The surface this binder covered on its target, a DUF2787 family protein from unclassified Ferrimonas, ran along a helix rich in leucines and aromatic residues and spread onto neighboring strands and loops. The binder was a 94-residue minibinder.

Target sequence: MTQIAHIDTTGLPFRLKLSLLRQLEFHLAEVLRTWPSSTSLTLNYRDPSYSSATGGYHPVEIRLERYGAKGSWRLCYITDFAYFGDGPHVELAKELDFDFTSGVGYQAYAGEHPIRRCLQLFRLWEANFLHYLSNGVYQMQSSIDCPHQN

Starting binder sequence: MKKIKIFLFTSDNEDDLPSPGDLPPEKAEKFLEALEEKGVDVEKLVEEVLEKFFAGGPTMLADVEVNGKRYTVILSNVMGTAVLFAILQKEKSQ

Predicted starting complex, target first:
């Protein structure tokens, strides 16, 4: 039978759109089918064609954690990435980050700000991410911190 | 005339502007005028973002002055929306 994966949004500075929440819970449930005792995981959304040469959809990483195998899941951070640098050592690095655990929003070159001041930026990001997600532009991958016989 | 979002960032809370977010049209026009004075072709850059040519992170465009305050303006791609971030400079070295 199905495991129900709930993300507790109590105390988040921004109310998530229901469609974002449902998508995250769906992907979380898929990971828990393989590793039902996991207490932490990262969802990675990648455009396989994204490169520093040709562009594409910027990757997204979303971190979820819970206390113990029966605790409620919490949204820890949402990060998007871009290629930075010139020459032979172009690297993928943080471009935008909403860290709900530390209460910090980050934008490359603009720096860190209290996350509660980033509501309008988060709303723009959220709407656009959901649009791309619904259009199937990403491959989703997942990773856990400490795999064991779940 | 293309619509463009300009988000204002400050490094301190001395500014009356709200949290990072879209500026009212009349304030946005002042930033666009300042960028054009610096020779920045904003319309061309927005077209590049819309065509998914924007492979890297934000690009620093110019330092501008608006209403007696100095800003660093960067162009960013927020999941397919071209956004100019205007970052208030601290009042120090010129």

All structures and outcomes here were computed, and none was checked by experiment.

In the starting model, the binder's F7, V78, M79, T81 and F85 lay along the target helix, between Q120 and Y132. Its F9 sat against the target's A110 and H113, its S19 and P20 met R117, and its P58 rested among F84, E95, A108 and Y109. Each mutant carried one substitution and was compared with the reference, the best design up to that point, which at first was the starting binder.

F9L, in the binder's first strand, was computed to be unfavorable. Phenylalanine had rested against the target's A110 and H113, whereas leucine found no lasting partner, and the binder's D22 also lost its backbone hydrogen bond to Q120. The smaller side chain probably could not span the gap to the target.

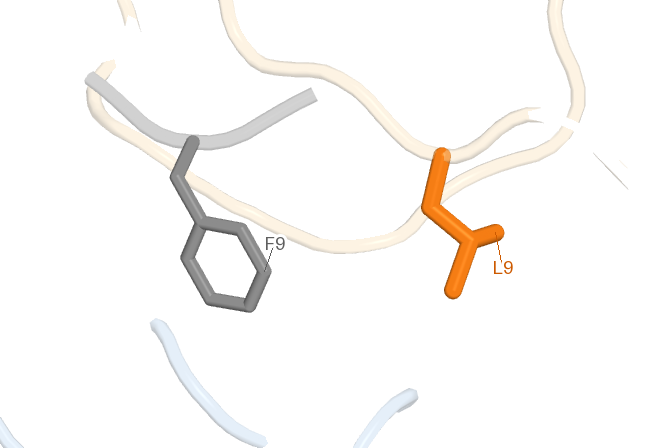
F9L with the old binder laid onto the new pose, in a scheme that shows old side chains in gray, new ones in orange and target residues in blue, though none is near enough to appear here. Throughout, dashed lines are the polar contacts of just the one model drawn; the discussion ignores those that don't recur across predictions.

The loop substitution F53R ranked better and became the reference. Neither side chain held a steady contact with the target, although the binder's G80 gained a backbone hydrogen bond to the target's Y132. Replacing a greasy loop residue with a charged one may have helped indirectly, but local contacts did not explain the gain.

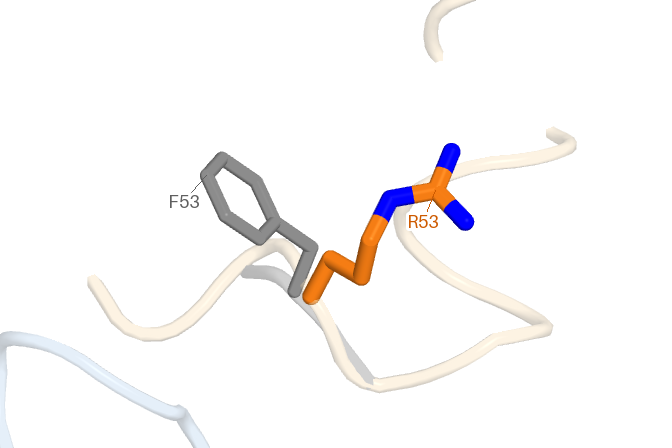
F53R, with no target residue close enough to show.

With P58I, the ranking was essentially unchanged, and proline stayed. Isoleucine kept the loop's contact with the target's Y109 but gave up F84, E95 and A108, while the binder's F7 picked up L124 and its V78 left L121. Why the losses cost so little was unclear, though a bulky hydrophobic group beside Y109 may have been enough.

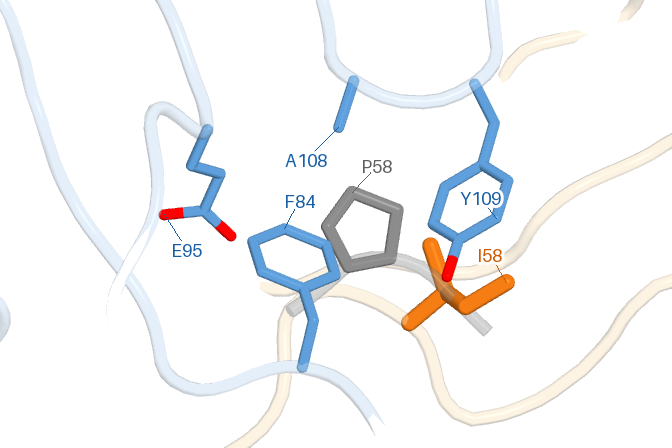
P58I among the target's F84, E95, A108 and Y109.

F9R was neither favored nor disfavored by the calculation and was not kept. Arginine no longer touched the target's A110, but it still lay against H113 and added a hydrogen bond to Q107. Its long chain and flat tip plausibly stood in for the ring in a way that leucine could not.

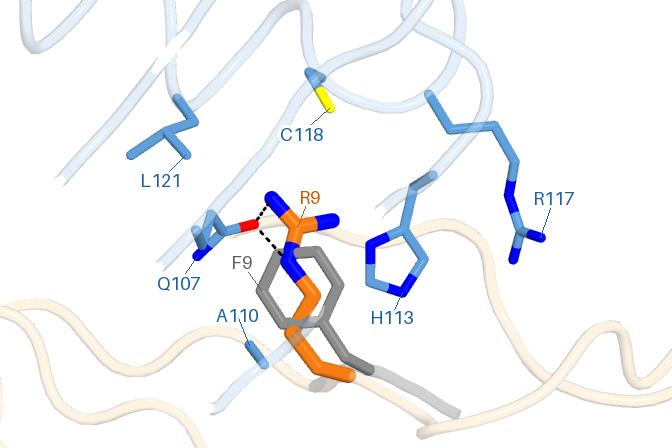
F9R with target residues including Q107, A110 and H113.

G21T outperformed the reference in silico and replaced it. This loop position only grazed the target's Q120, with or without a side chain. The differences lay elsewhere: the binder's P20 met C118, F7 reached L124, and P58 formed a backbone hydrogen bond to Y109, while the target's A108 and L121 lost touch with P58 and V78, respectively. Threonine allows fewer backbone shapes than glycine, so it may have steadied the loop.

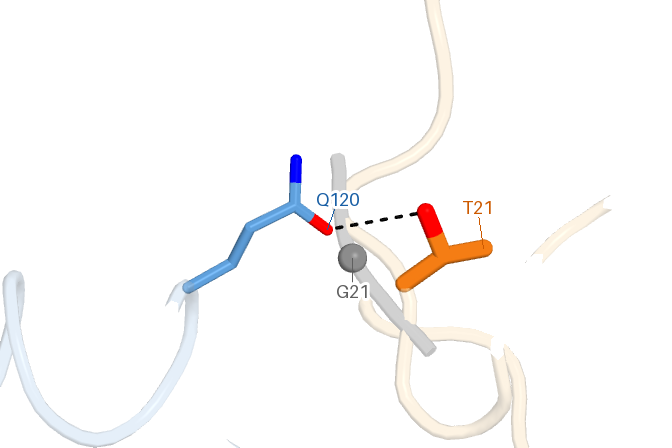
G21T beside the target's Q120.

The P58A mutant was predicted to bind more weakly. Alanine still touched the target's Y109 but lost F84, E95 and the backbone hydrogen bond to Y109. Since isoleucine had been tolerated with similarly sparse contacts, the likely problem was that alanine offered neither proline's rigidity nor isoleucine's bulk.

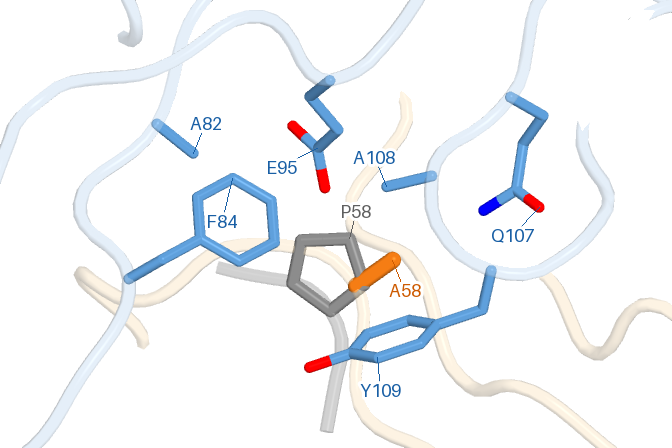
P58A with target residues including F84, E95 and Y109.

In the first strand, F7H ranked worse. Phenylalanine had covered Q120, L121 and L124 on the target helix, and histidine held on to none of them. The binder's nearby F9 also came away from A110 and H113, despite some new contacts in the loops. A smaller, more polar ring was probably a poor partner for the leucines.

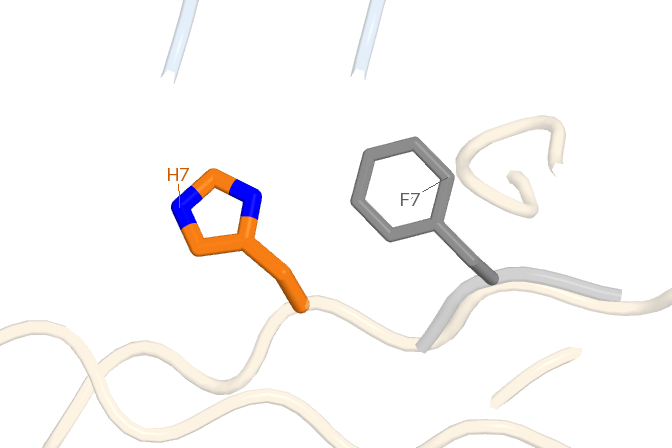
F7H, with the old binder laid onto the new pose and no target residue within drawing range.

Shortening a side chain in the third strand with I74V made no real difference to the ranking, so isoleucine remained. Both residues leaned on the target's Y109, suggesting that a branched hydrophobic group served here with or without the extra carbon.

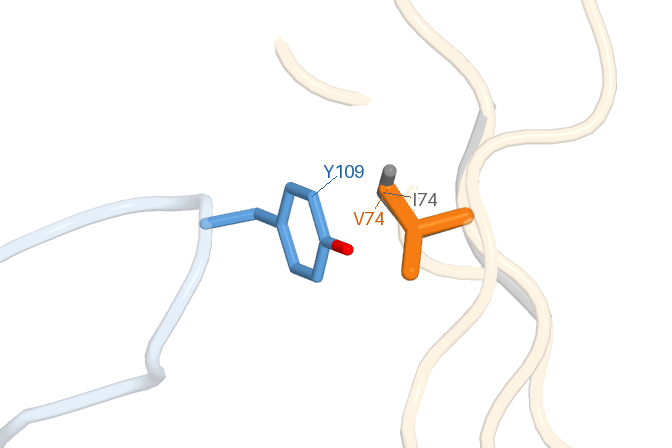
I74V next to the target's Y109.

M79N was strongly disfavored by the calculation. From its loop, methionine had reached the target's W125, N128, F129 and Y132. Asparagine preserved the backbone hydrogen bonds to N128 and Y132 and still touched both, but it lost W125 and F129, and the binder's G80 lost its bond to Y132. This aromatic pocket appeared to need a long nonpolar side chain, which a short amide could not imitate.

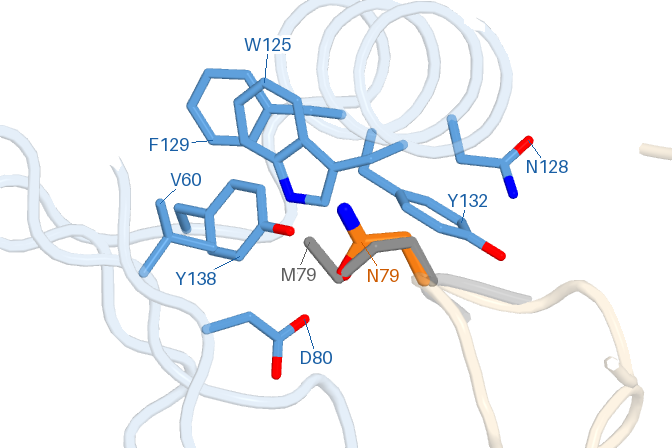
M79N with target residues including W125, N128, F129 and Y132.

The D16N mutant ranked level with the reference and was set aside. Neither form of this loop residue engaged the target consistently, which fit the lack of any effect from removing its charge.

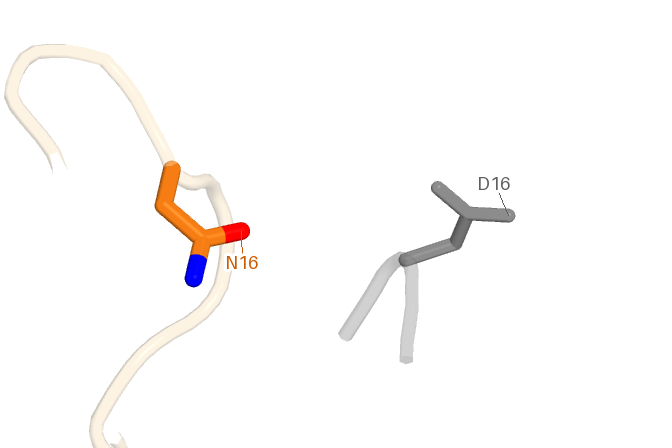
D16N, with the old binder laid onto the new pose and no target residue near enough to draw.

V78L, in the third strand, underperformed in silico. Leucine kept valine's contacts with the target's L96 and L124 and its backbone hydrogen bond to N128, but lost W125, while the binder's adjacent N77 left H58. Both side chains are hydrophobic, so shape was the likelier issue: valine is compact, branches close to the backbone and suits a strand.

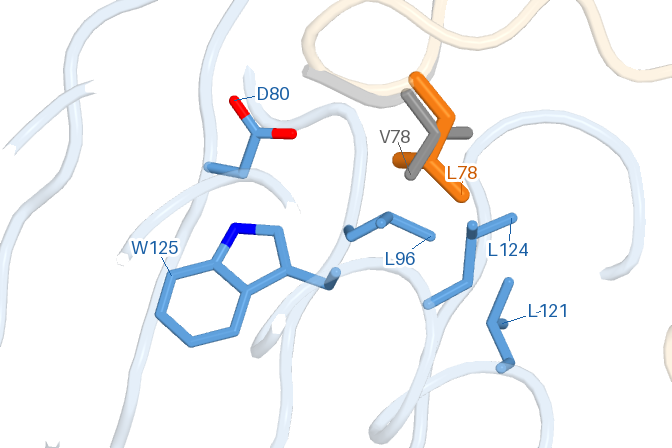
V78L with target residues including L96, L124 and W125.

The calculation disfavored the loop substitution S19Q. Serine had only brushed the target's H113 and R117, and glutamine settled against R117 without forming a hydrogen bond. Amid other shifts, the binder's P20 lost C118, and its S76 and P58 lost hydrogen bonds to E95 and Y109. The added contact may have come at the price of a poorer fit elsewhere.

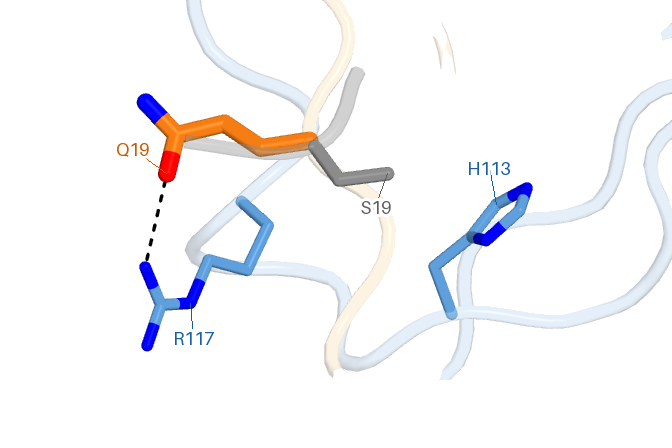
S19Q near the target's H113 and R117.

T10S left the ranking about where it was, and threonine was retained. This loop residue had made only glancing contact with the target's H113 in the reference, and serine made no steady contact at all. The methyl group seemed to contribute little.

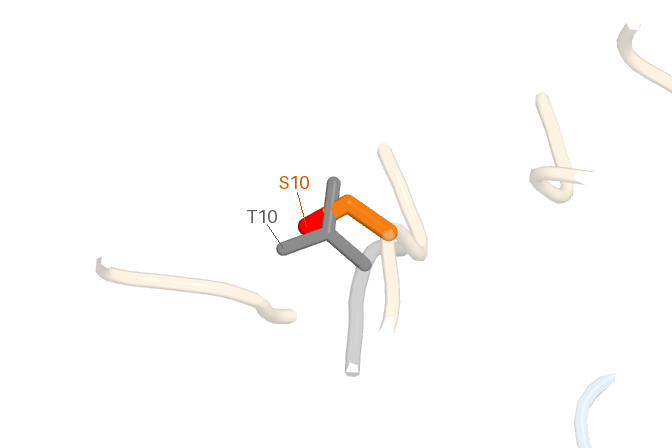
T10S, with no target residue close enough to appear.

In the fourth strand, V83A was computed to be unfavorable. Valine had just skimmed the target's L124, and alanine fell short of it. So faint a contact hardly explained the result, but the binder also lost F9's contact with A110 and the hydrogen bonds from S76 to E95 and P58 to Y109. Valine may have supported the sheet that presented the interface.

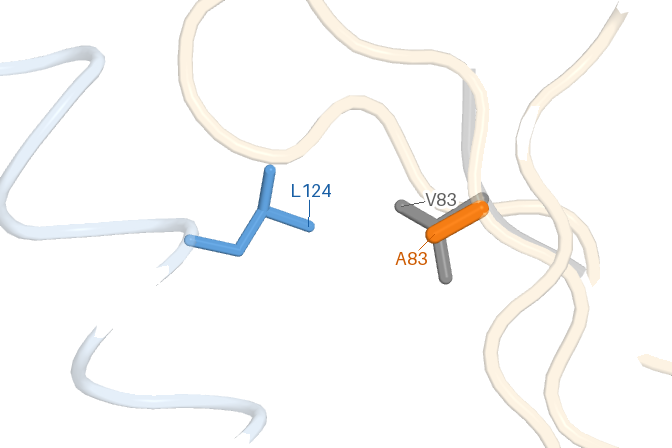
V83A beside the target's L124.

S19N was predicted to bind more tightly and became the new reference, carrying F53R and G21T with it. Where serine had scarcely reached the target, asparagine hydrogen-bonded to H113, lay against R117 and paired its backbone with that of R117. The binder's L17 added a backbone hydrogen bond to R117, and its P18 met Q120. One carbon shorter than glutamine, asparagine apparently placed its amide where it could bond while letting the loop draw close.

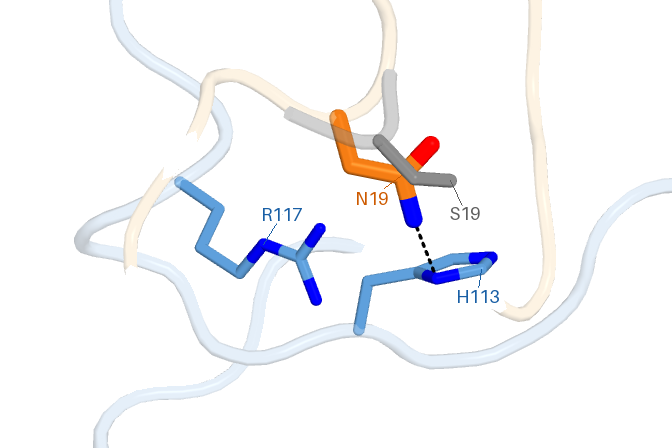
S19N with the target's H113 and R117.

Tried again on this reference, P58A ranked far worse. Alanine kept touching the target's Y109 and made a backbone hydrogen bond to E95, but lost the bond to Y109 and proline's snug fit against F84 and E95. Farther off, the binder's N19 lost its bond to H113, F9 left Q107, and K5 left L124. That spread of disruption may explain the larger penalty this time.

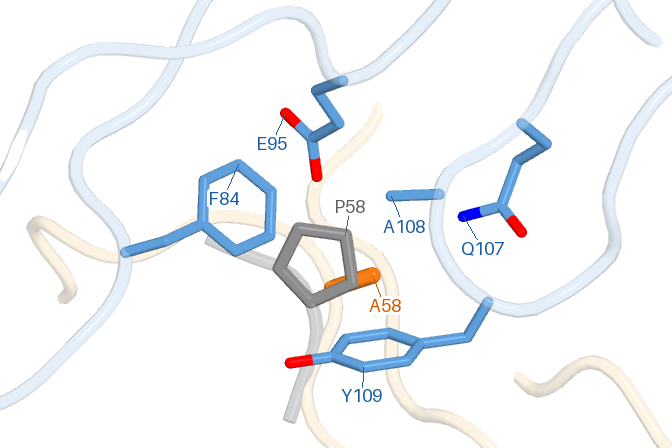
P58A in the S19N background, with target residues including F84, E95 and Y109.

N19F underperformed the reference in silico. Phenylalanine still lay against the target's R117, but the hydrogen bond to H113 and the backbone pairing with R117 disappeared, as did the bond from the binder's L17 to R117. As with glutamine, touching the arginine seemed insufficient without the hydrogen bonds.

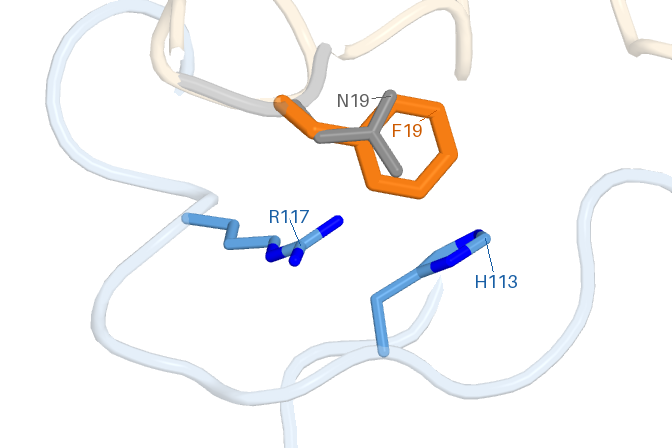
N19F near the target's H113 and R117.

The best design overall combined S19N, G21T and F53R. It ranked far better than the start, and its interface was predicted with confidence.

Final binder sequence: MKKIKIFLFTSDNEDDLPNPTDLPPEKAEKFLEALEEKGVDVEKLVEEVLEKRFAGGPTMLADVEVNGKRYTVILSNVMGTAVLFAILQKEKSQ

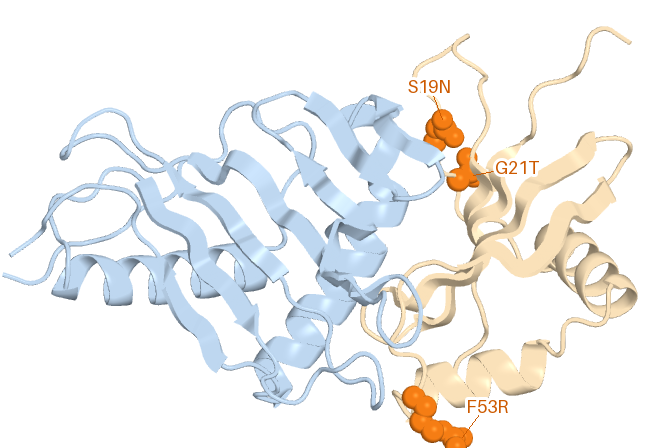
The whole final complex, with the target in pale blue, the binder in pale orange and the side chains that differ from the start as orange spheres.

For this target, the predictions favored well-fitted hydrophobic side chains along the helix: phenylalanine at binder position 7 over L121 and L124, compact valine at 78 against L96, L124 and W125, and methionine at 79 among W125, F129 and Y132. Beside the target's Y109, they favored proline at 58, with isoleucine tolerated, and accepted either isoleucine or valine at 74. Position 9 could take phenylalanine or arginine, both able to reach the target's H113.

Around the target's H113 and R117, the predictions favored a short amide at binder position 19 that could hydrogen-bond with the loop held close. They also preferred threonine at 21, arginine at 53 and valine at 83, probably for indirect reasons. The choices to avoid, by these calculations, were polar replacements at 7 and especially 79, alanine at 58 or 83, leucine at 9 or 78, and larger side chains such as glutamine or phenylalanine at 19.